# A helical minibinder against a SCO1-SenC family protein

The starting design is a 67-residue minibinder that rests its second and third helices, and the loop between them, against a SCO1-SenC family protein from Xanthomonadaceae. All structures and outcomes described here are computed predictions, untested by experiment.

Target sequence: MARGMDFYLYDTEGTPRPLRSFRGKALVLFFGFTHCPDVCPTTLARAAQVKRKLGADAAKVQFAFATLDPQRDKPNVLRTYVKAFDPDFIGLTGSEGDIRVAAGNLKVSYAKVPMGPTYTIDHSTRSFLFDRDGQLRVGLAHEQTVDSVVHDIRQVL

Starting design: SRKEEIIKKMKKLLKEMQKIAKEEPGLKKEVKNKVLVLKMVEEGKVKDPEAFLEFFKNYLKEIRALQ

Structure prediction before any mutation:
């Protein structure tokens, strides 16, 4: 049992989305925030291209973006952001405590860093690929190509 | 086309963001990233340009409030 790889978050409609709620589909999960200056939009754009290249297999995969910044990434902001990349992407959020537990379970480090009148968040850049049974199969490095990510996803479908 | 109209609007919003970032240097990295996002829309790497336009509108509103 991969108990330490679990999470319990909420989508932007307020529906509980624990890891078990994704059973039946592979899940690609990425932790980030909408004010992220580079890695998050690059990762989500790659995810959109990956989904396109998956073709019919895309129906077997859910892409999710969990915010590390619930203070600024309110449900409507988070929803708008992820949908901009692909209408089937979902945003995941929760209380500060929910986020800390979920990130900790997956060993995602993050920290707020002051930046003038605002702040940024330094965070881990790896995405997580879970199979249909909710087992974490592989971490997807930020620098992986679209084709490499498609290959890894197809190995767990 | 509708995509070209959206890109034109996004460019106009980005220009306003850049003006604000000249007055508030702490925002420069975030605003520079919006250039990257616009490029992704122009290159067809995403499906919903309209949602990106909405994201730009919301961001500009947010940073104007910092002035």
């Amino acid at each position: 049992m991969a108990r330490g790889m679990d999470f319990y978050l909420y989508d932007t409609e307020g529906t509980p989305r624990p890891l078990r709620s994704f059973r039946g589909k592979a899940l690609v999960l990425f932790f980030g925030f909408t004010h992220c200056p580079d890695v998050c939009p690059t990762t989500l754009a790659r995810a959109a291209q990956v989904k396109r290249k998956l073709g019919a297999d895309a129906a077997k995969v859910q892409f999710a973006f969990a915010t590390l910044d619930p203070q600024r990434d309110k449900p409507n902001v988070l929803r708008t952001y992820v949908k901009a990349f692909d209408p089937d992407f979902i945003g995941l959020t929760g209380s500060e405590g929910d986020i800390r537990v979920a990130a900790g379970n997956l060993k995602v480090s993050y920290a707020k860093v002051p930046m003038g009148p605002t702040y940024t968040i330094d965070h881990s850049t790896r995405s997580f690929l879970f199979d249909r049974d909710g087992q974490l199969r592989v971490g997807l490095a930020h620098e992986q190509t679209v084709d490499s990510v498609v290959h890894d996803i197809r190995q767990v479908l | 086309s509708r995509k070209e109209e959206i890109i034109k609007k996004m460019k106009k919003l980005l220009k306003e963001m850049q003006k604000i970032a000249k007055e508030e240097p702490g925002l420069k990295k975030e605003v520079k990233n919006k250039v990257l996002v616009l490029k992704m829309v122009e290159e067809g790497k995403v499906k919903d340009p309209e949602a990106f336009l909405e994201f730009f509108k919301n961001y500009l509103k947010e940073i104007r409030a910092l002035q």

On binder helix 2, E30 forms a salt bridge with target R72, N33 meets target P37, and M40 lies against target P41 and A45. The connecting loop passes over target F85, while helix 3 covers target T80, Y81 and A84 and reaches target H35.

Each step makes one or more swaps in the parent, the best design so far. Swaps and unqualified residue names always refer to the binder.

## Helix 3 beside target A84

Step 1 makes the swap F52W, at a phenylalanine that rests against target A84 and F85. The resulting design is predicted to be a looser binder than the parent. No reliable bound structure emerges, so it is only an inference that the larger indole ring crowds the site.

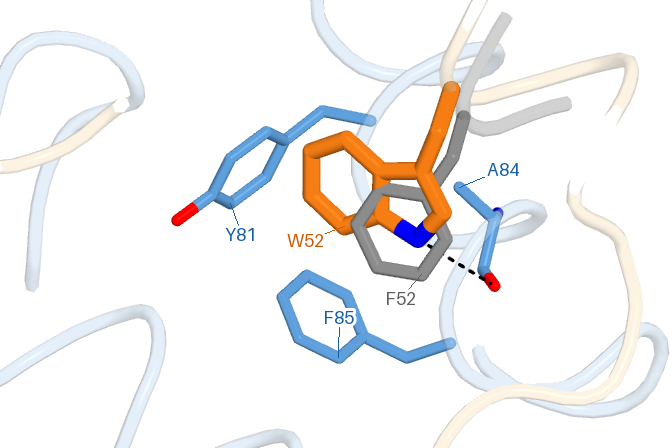
F52W beside target Y81, A84 and F85, with the old side chain gray, the new one orange and target residues blue. In every panel, a dashed line is a polar contact in that particular model; the description keeps to bonds found in a majority of the models.

Step 2 replaces the same ring over target A84 and F85, this time through F52N. Predicted target engagement is greatly reduced. The binder cannot be placed with confidence, but a short polar amide is plausibly a poor partner for a methyl group and an aromatic ring. The parent keeps F52.

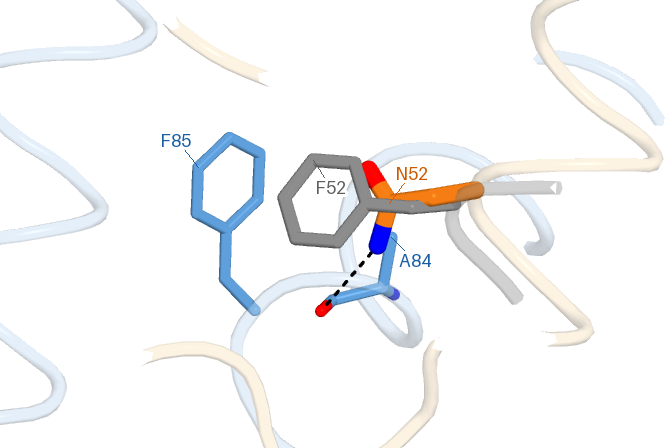
F52N beside target A84 and F85.

Step 3, A51M, lengthens the neighbouring alanine, which touches target A84. With this swap, the binder is expected to bind less tightly, and A51 stays. The new contacts are uncertain; there may be little room where the two helices meet.

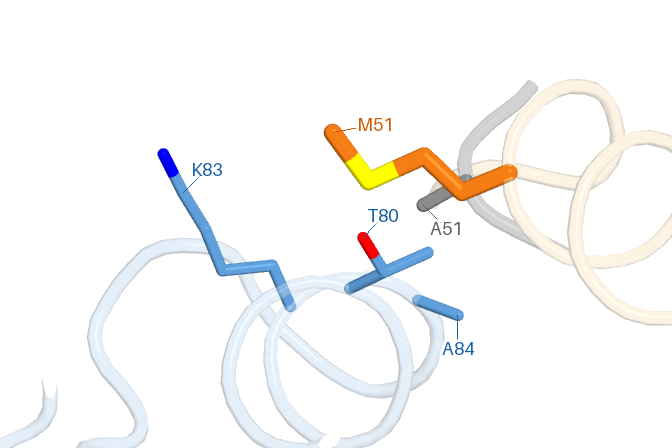
A51M with target T80, K83 and A84.

## Helix 2 and the target's cysteine loop

Step 4 evaluates N33Q, at an asparagine that lies against target P37 and hydrogen-bonds to its backbone. The result is predicted to be a far tighter binder and becomes the parent.

Q33 still touches target P37 but now hydrogen-bonds to the backbone of target T34 and C36. Nearby, E30 gains a hydrogen bond to target T118. Glutamine carries the same amide as asparagine on a chain one methylene longer, so the gain probably comes from reaching better-placed backbone groups.

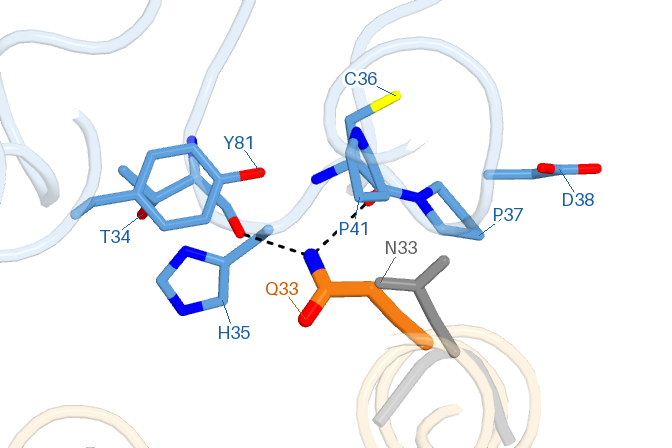
N33Q beside the target loop from T34 to D38, with target P41 and Y81.

## The binder's loops and the patch around target F85

Step 5 combines E24F, L36A, K47R and E62N. In the parent, E24 touches target P117, L36 meets target D38 and P41, and E62 hydrogen-bonds to target H35. K47 lies along target D86 and P87, its backbone bonded to that of target A84. Modelled engagement falls sharply, and the swaps are dropped. Without a dependable bound structure, the loss cannot be traced to any one contact or swap.

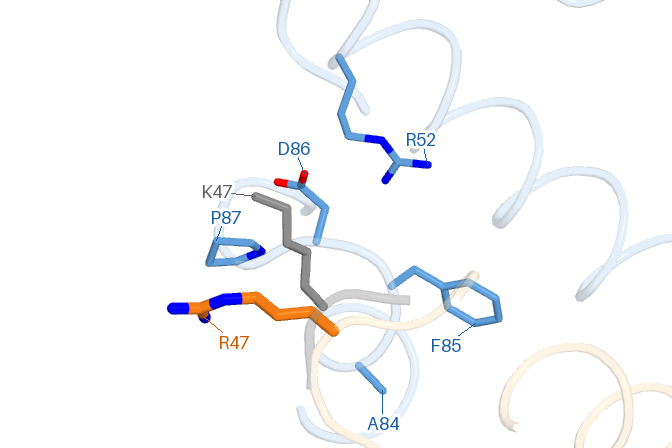
K47R with target R52, A84, F85, D86 and P87.

Step 6, F52M, changes the phenylalanine against target A84 and F85. With methionine, the binder is expected to bind much more tightly, and the swap is carried forward.

M52 touches the same target residues, and V46 now also meets target A84. These contacts alone hardly explain so large a gain. A flexible, nonpolar chain may settle into the patch better than the rigid rings of phenylalanine or tryptophan, while supplying the hydrophobic surface that asparagine lacks.

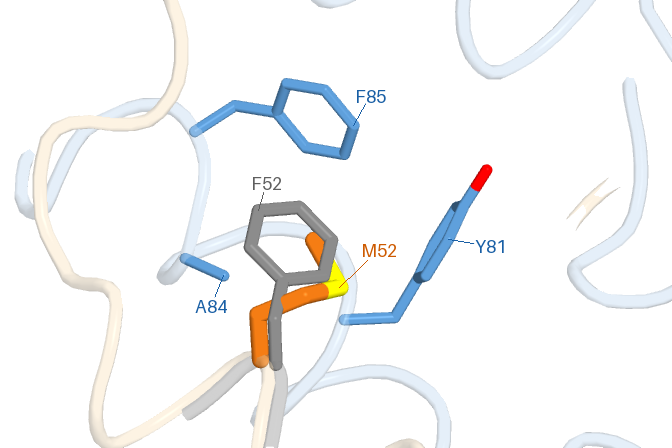
F52M beside target Y81, A84 and F85.

Step 7 brings together E24I, G26E, Q33A and K47P. Beforehand, E24 touches target P117, G26 grazes target M115 and T118, and Q33 bonds to the backbone of target T34 and C36. K47 has its backbone bond to target A84 and a salt bridge to target D86. The resulting binder is predicted to be far looser and is set aside.

I24 keeps the contact with target P117, and E26 meets target M115 and G116. However, A33 has no amide to bond with, and P47, now against target F85, has neither a backbone NH nor a charge. E30 also loses its links to target R72 and T118. The lost polar interactions probably outweigh the added packing, though no swap is isolated.

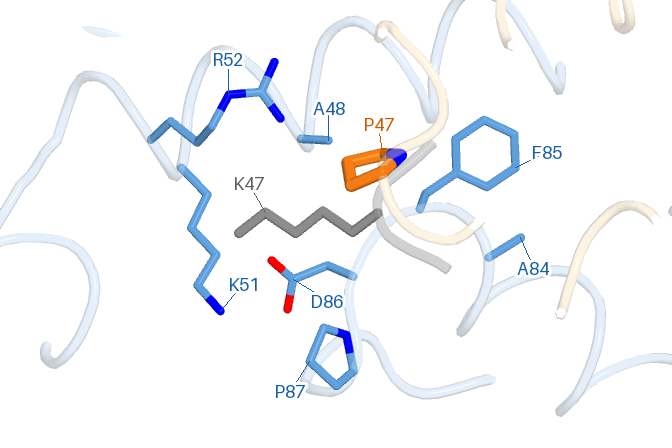
K47P with target K51, A84, F85, D86 and P87.

Step 8 makes M10L, E30Q, K45L and K47P. M10, in helix 1, has no lasting contact with the target, E30 bonds to target R72 and T118, K45 brushes target A48 and F85, and K47 engages target A84 and D86. Computed engagement is much weaker, so the parent stands.

L10 remains out of contact, and L45 reaches target Q49. Q30 still touches target H35 but loses the salt bridge and hydrogen bond, while P47 again gives up the bonds to target A84 and D86. Both designs containing P47 fare badly, which makes it suspect without proving it responsible.

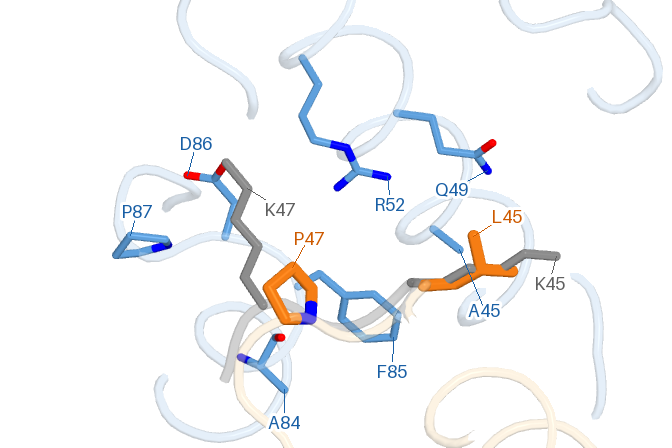
K47P and K45L with target Q49, A84, F85 and D86.

## Along the target helix from N76 to F85

Step 9 joins A51H, M52L, E54Q and N58K. In the parent, A51 touches target A84, M52 covers target A84 and F85, E54 meets target T80, and N58 just reaches target N76. With these swaps, the binder is expected to bind far less tightly, and none is kept.

H51 spreads across target T80, K83 and A84, and K58 hydrogen-bonds to target N76 and T80. Meanwhile, L52 loses target F85 and Q54 only skims target T80. Bulk at position 51 may be costly, as A51M suggests, and branched leucine may fit less well than methionine. New hydrogen bonds do not guarantee a better interface.

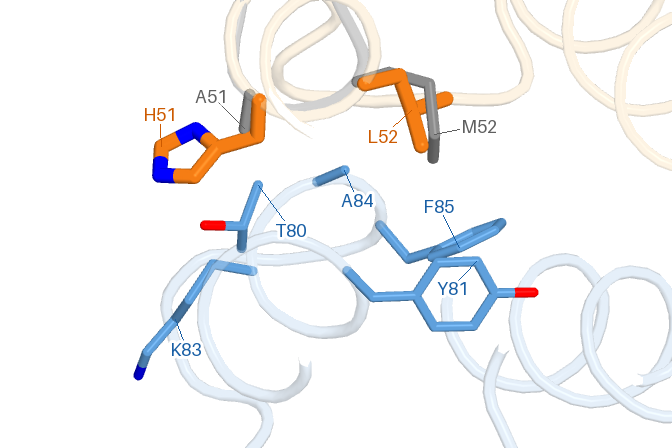
A51H and M52L with target T80, Y81, K83, A84 and F85.

Step 10 evaluates D48N, at a loop residue that touches target A84 and shares a backbone hydrogen bond with it. The variant is predicted to bind about as tightly as the parent, which is retained. N48 makes the same contacts, although K47 slips off target P87. A bond between backbones plausibly depends little on this side chain's charge.

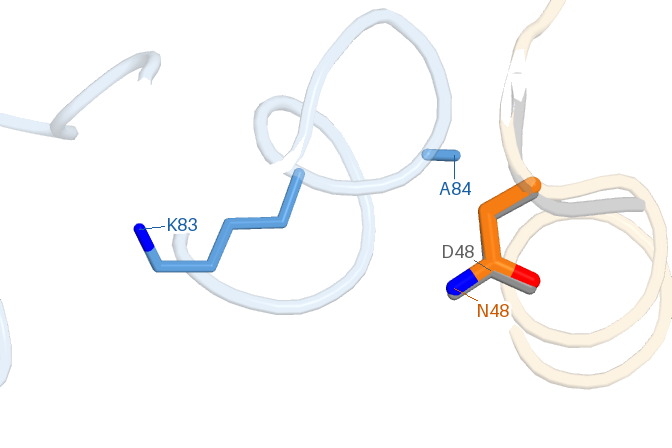
D48N beside target K83 and A84.

Step 11 combines K29P, D48N, F55V and N58W. Here K29 touches target P37, D48 bonds to target A84, F55 lies against target T34 and Y81, and N58 grazes target N76. Predicted engagement improves, and all four swaps enter the parent.

P29 spans target P37 and M115, and N48 preserves the backbone bond. V55 sits against target T80 and Y81, while W58 covers target V77 and T80. Q33 gains a hydrogen bond to target Y81 and packing against target C36 and P41, although E54 leaves target T80. The smaller residue at 55 may let Q33 settle in as tryptophan adds nonpolar contact a turn away, but the credit belongs to the combination.

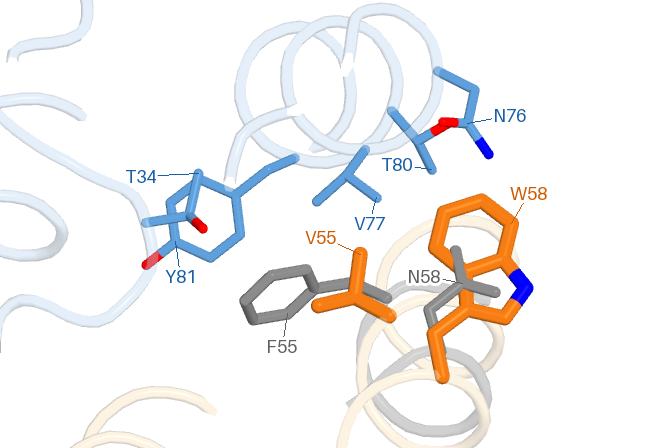
F55V and N58W with target T34, N76, V77, T80 and Y81.

Step 12, V37L, enlarges a helix 2 residue that touches target P41. With leucine, the binder is expected to bind about as tightly, so V37 stays. L37 reaches target Y81, while Q33 and M52 lose their contacts with that tyrosine. The gains and losses appear to cancel.

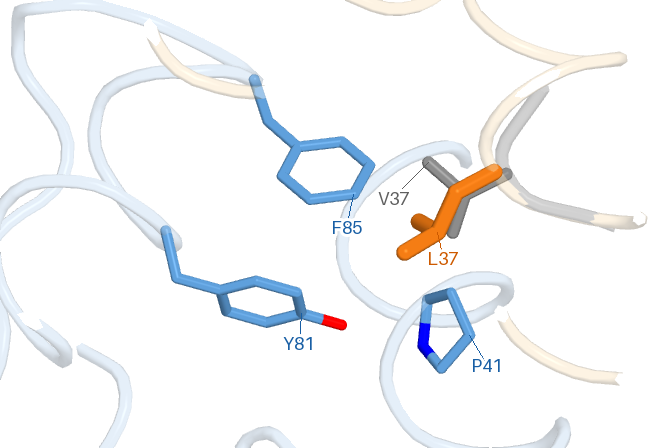
V37L with target P41, Y81 and F85.

## The target loops bearing P117 and H35

Step 13 evaluates L66V, near the end of helix 3, where leucine rests on target P117. The result is predicted to be about as tight a binder as the parent and is not adopted. V66 holds the same contact and L27 also reaches target P117, so a shorter chain seems sufficient.

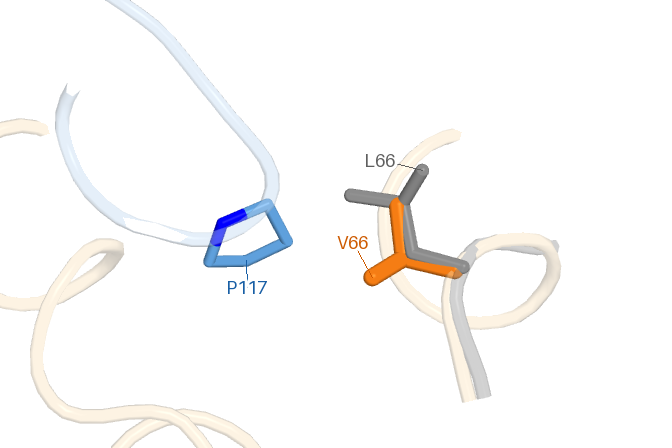
L66V beside target P117.

Step 14, L66R, puts a charge in place of that leucine on target P117. Modelled engagement is comparable, and the parent is unchanged. R66 hydrogen-bonds to the backbone of target P117, which L27 again touches. The new bond may simply offset the lost packing.

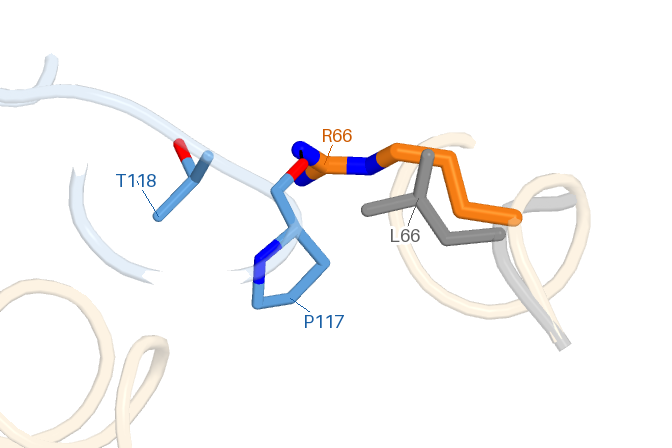
L66R beside target P117 and T118.

Step 15 tries L66H at the same contact with target P117. With histidine, binding is expected to be about as tight, and L66 remains. Both H66 and L27 lie against that proline. Tolerance of such different side chains suggests that position 66 is partly exposed and contributes little.

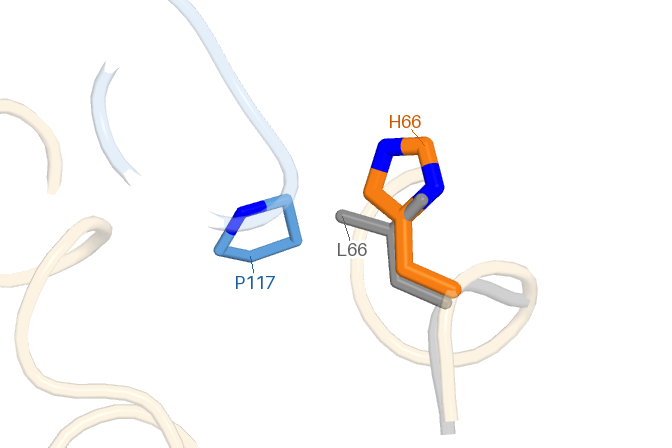
L66H beside target P117.

Step 16, E62D, shortens a glutamate that touches and hydrogen-bonds to target H35. The resulting binder is predicted to hold about as tightly as the parent, which keeps E62. D62 makes no persistent contact with the target. The original bond may be worth little because water can satisfy the same groups.

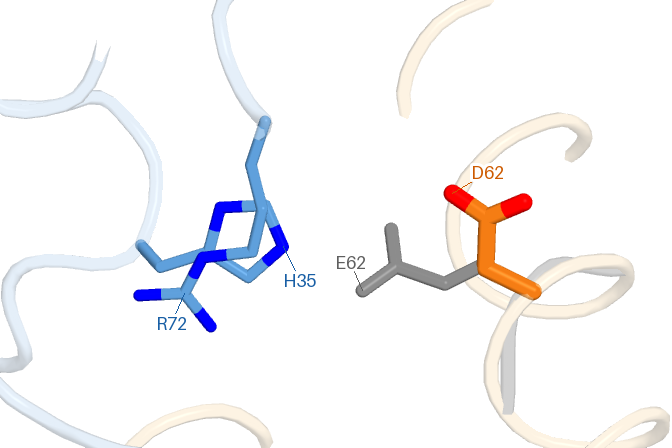
E62D with target H35 and R72.

Step 17 combines E24V, G26Y, Q33H and N48Q. In the parent, E24 touches target P117, G26 skims target M115 and T118, Q33 bonds to target T34, C36 and Y81, and N48 bonds to target A84. Predicted engagement drops steeply, and the swaps are discarded.

V24 loses steady contact, Y26 covers target M115 through P117, and Q48 retains the backbone bond. H33 trades glutamine's hydrogen bonds for bonding to the backbone of target P37, much as N33 does in the starting design. L27 and P29 also lose packing. Either the altered bonding or crowding by the tyrosine could contribute.

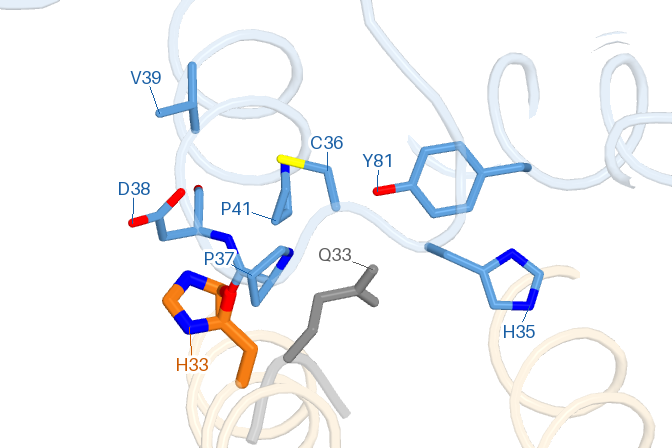
Q33H beside the target loop from H35 to V39, with target P41 and Y81.

Step 18, E24D, shortens the loop glutamate lying against target P117. With aspartate, the binder is expected to bind about as tightly, and the parent stands. D24 keeps the contact and L27 joins it, suggesting that the acid's exact length matters little.

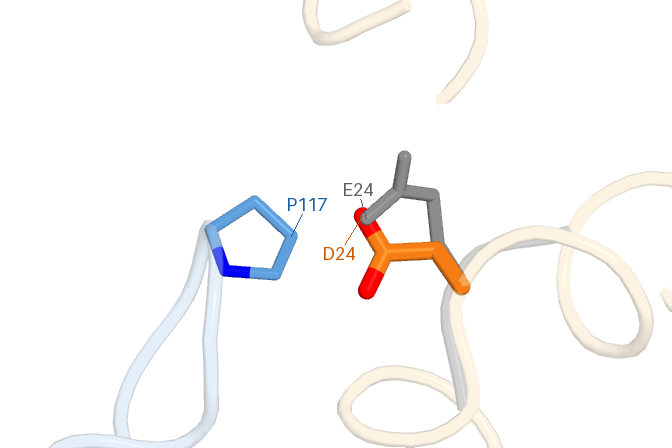
E24D beside target P117.

## The interface as a whole

The best design is the one from step 11. It carries K29P, N33Q, D48N, F52M, F55V and N58W, and is predicted to bind far more tightly than the start, with a confidently modelled interface.

Best design: SRKEEIIKKMKKLLKEMQKIAKEEPGLKPEVKQKVLVLKMVEEGKVKNPEAMLEVFKWYLKEIRALQ

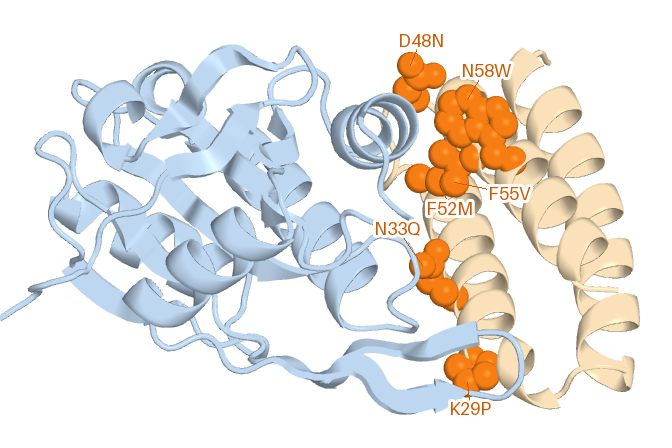
The whole complex, with the target pale blue, the binder pale orange and the side chains that differ from the start as orange spheres.

The predictions most clearly favor glutamine at binder position 33, where its amide reaches the backbone of target T34 and C36, and flexible, nonpolar methionine at 52, against target Y81, A84 and F85. They also favor a small residue at 51 and, as a group, P29, N48, V55 and W58. More tentatively, they support keeping the salt bridges from E30 to target R72 and from K47 to target D86, along with the loop's backbone bonding to target A84.

Position 66 accepts varied chemistry, and positions 24, 37, 48 and 62 tolerate conservative swaps. The predictions argue against tryptophan or asparagine at 52 and added bulk at 51. On the weaker evidence of combined swaps, they also disfavor proline at 47 and alanine or histidine at 33.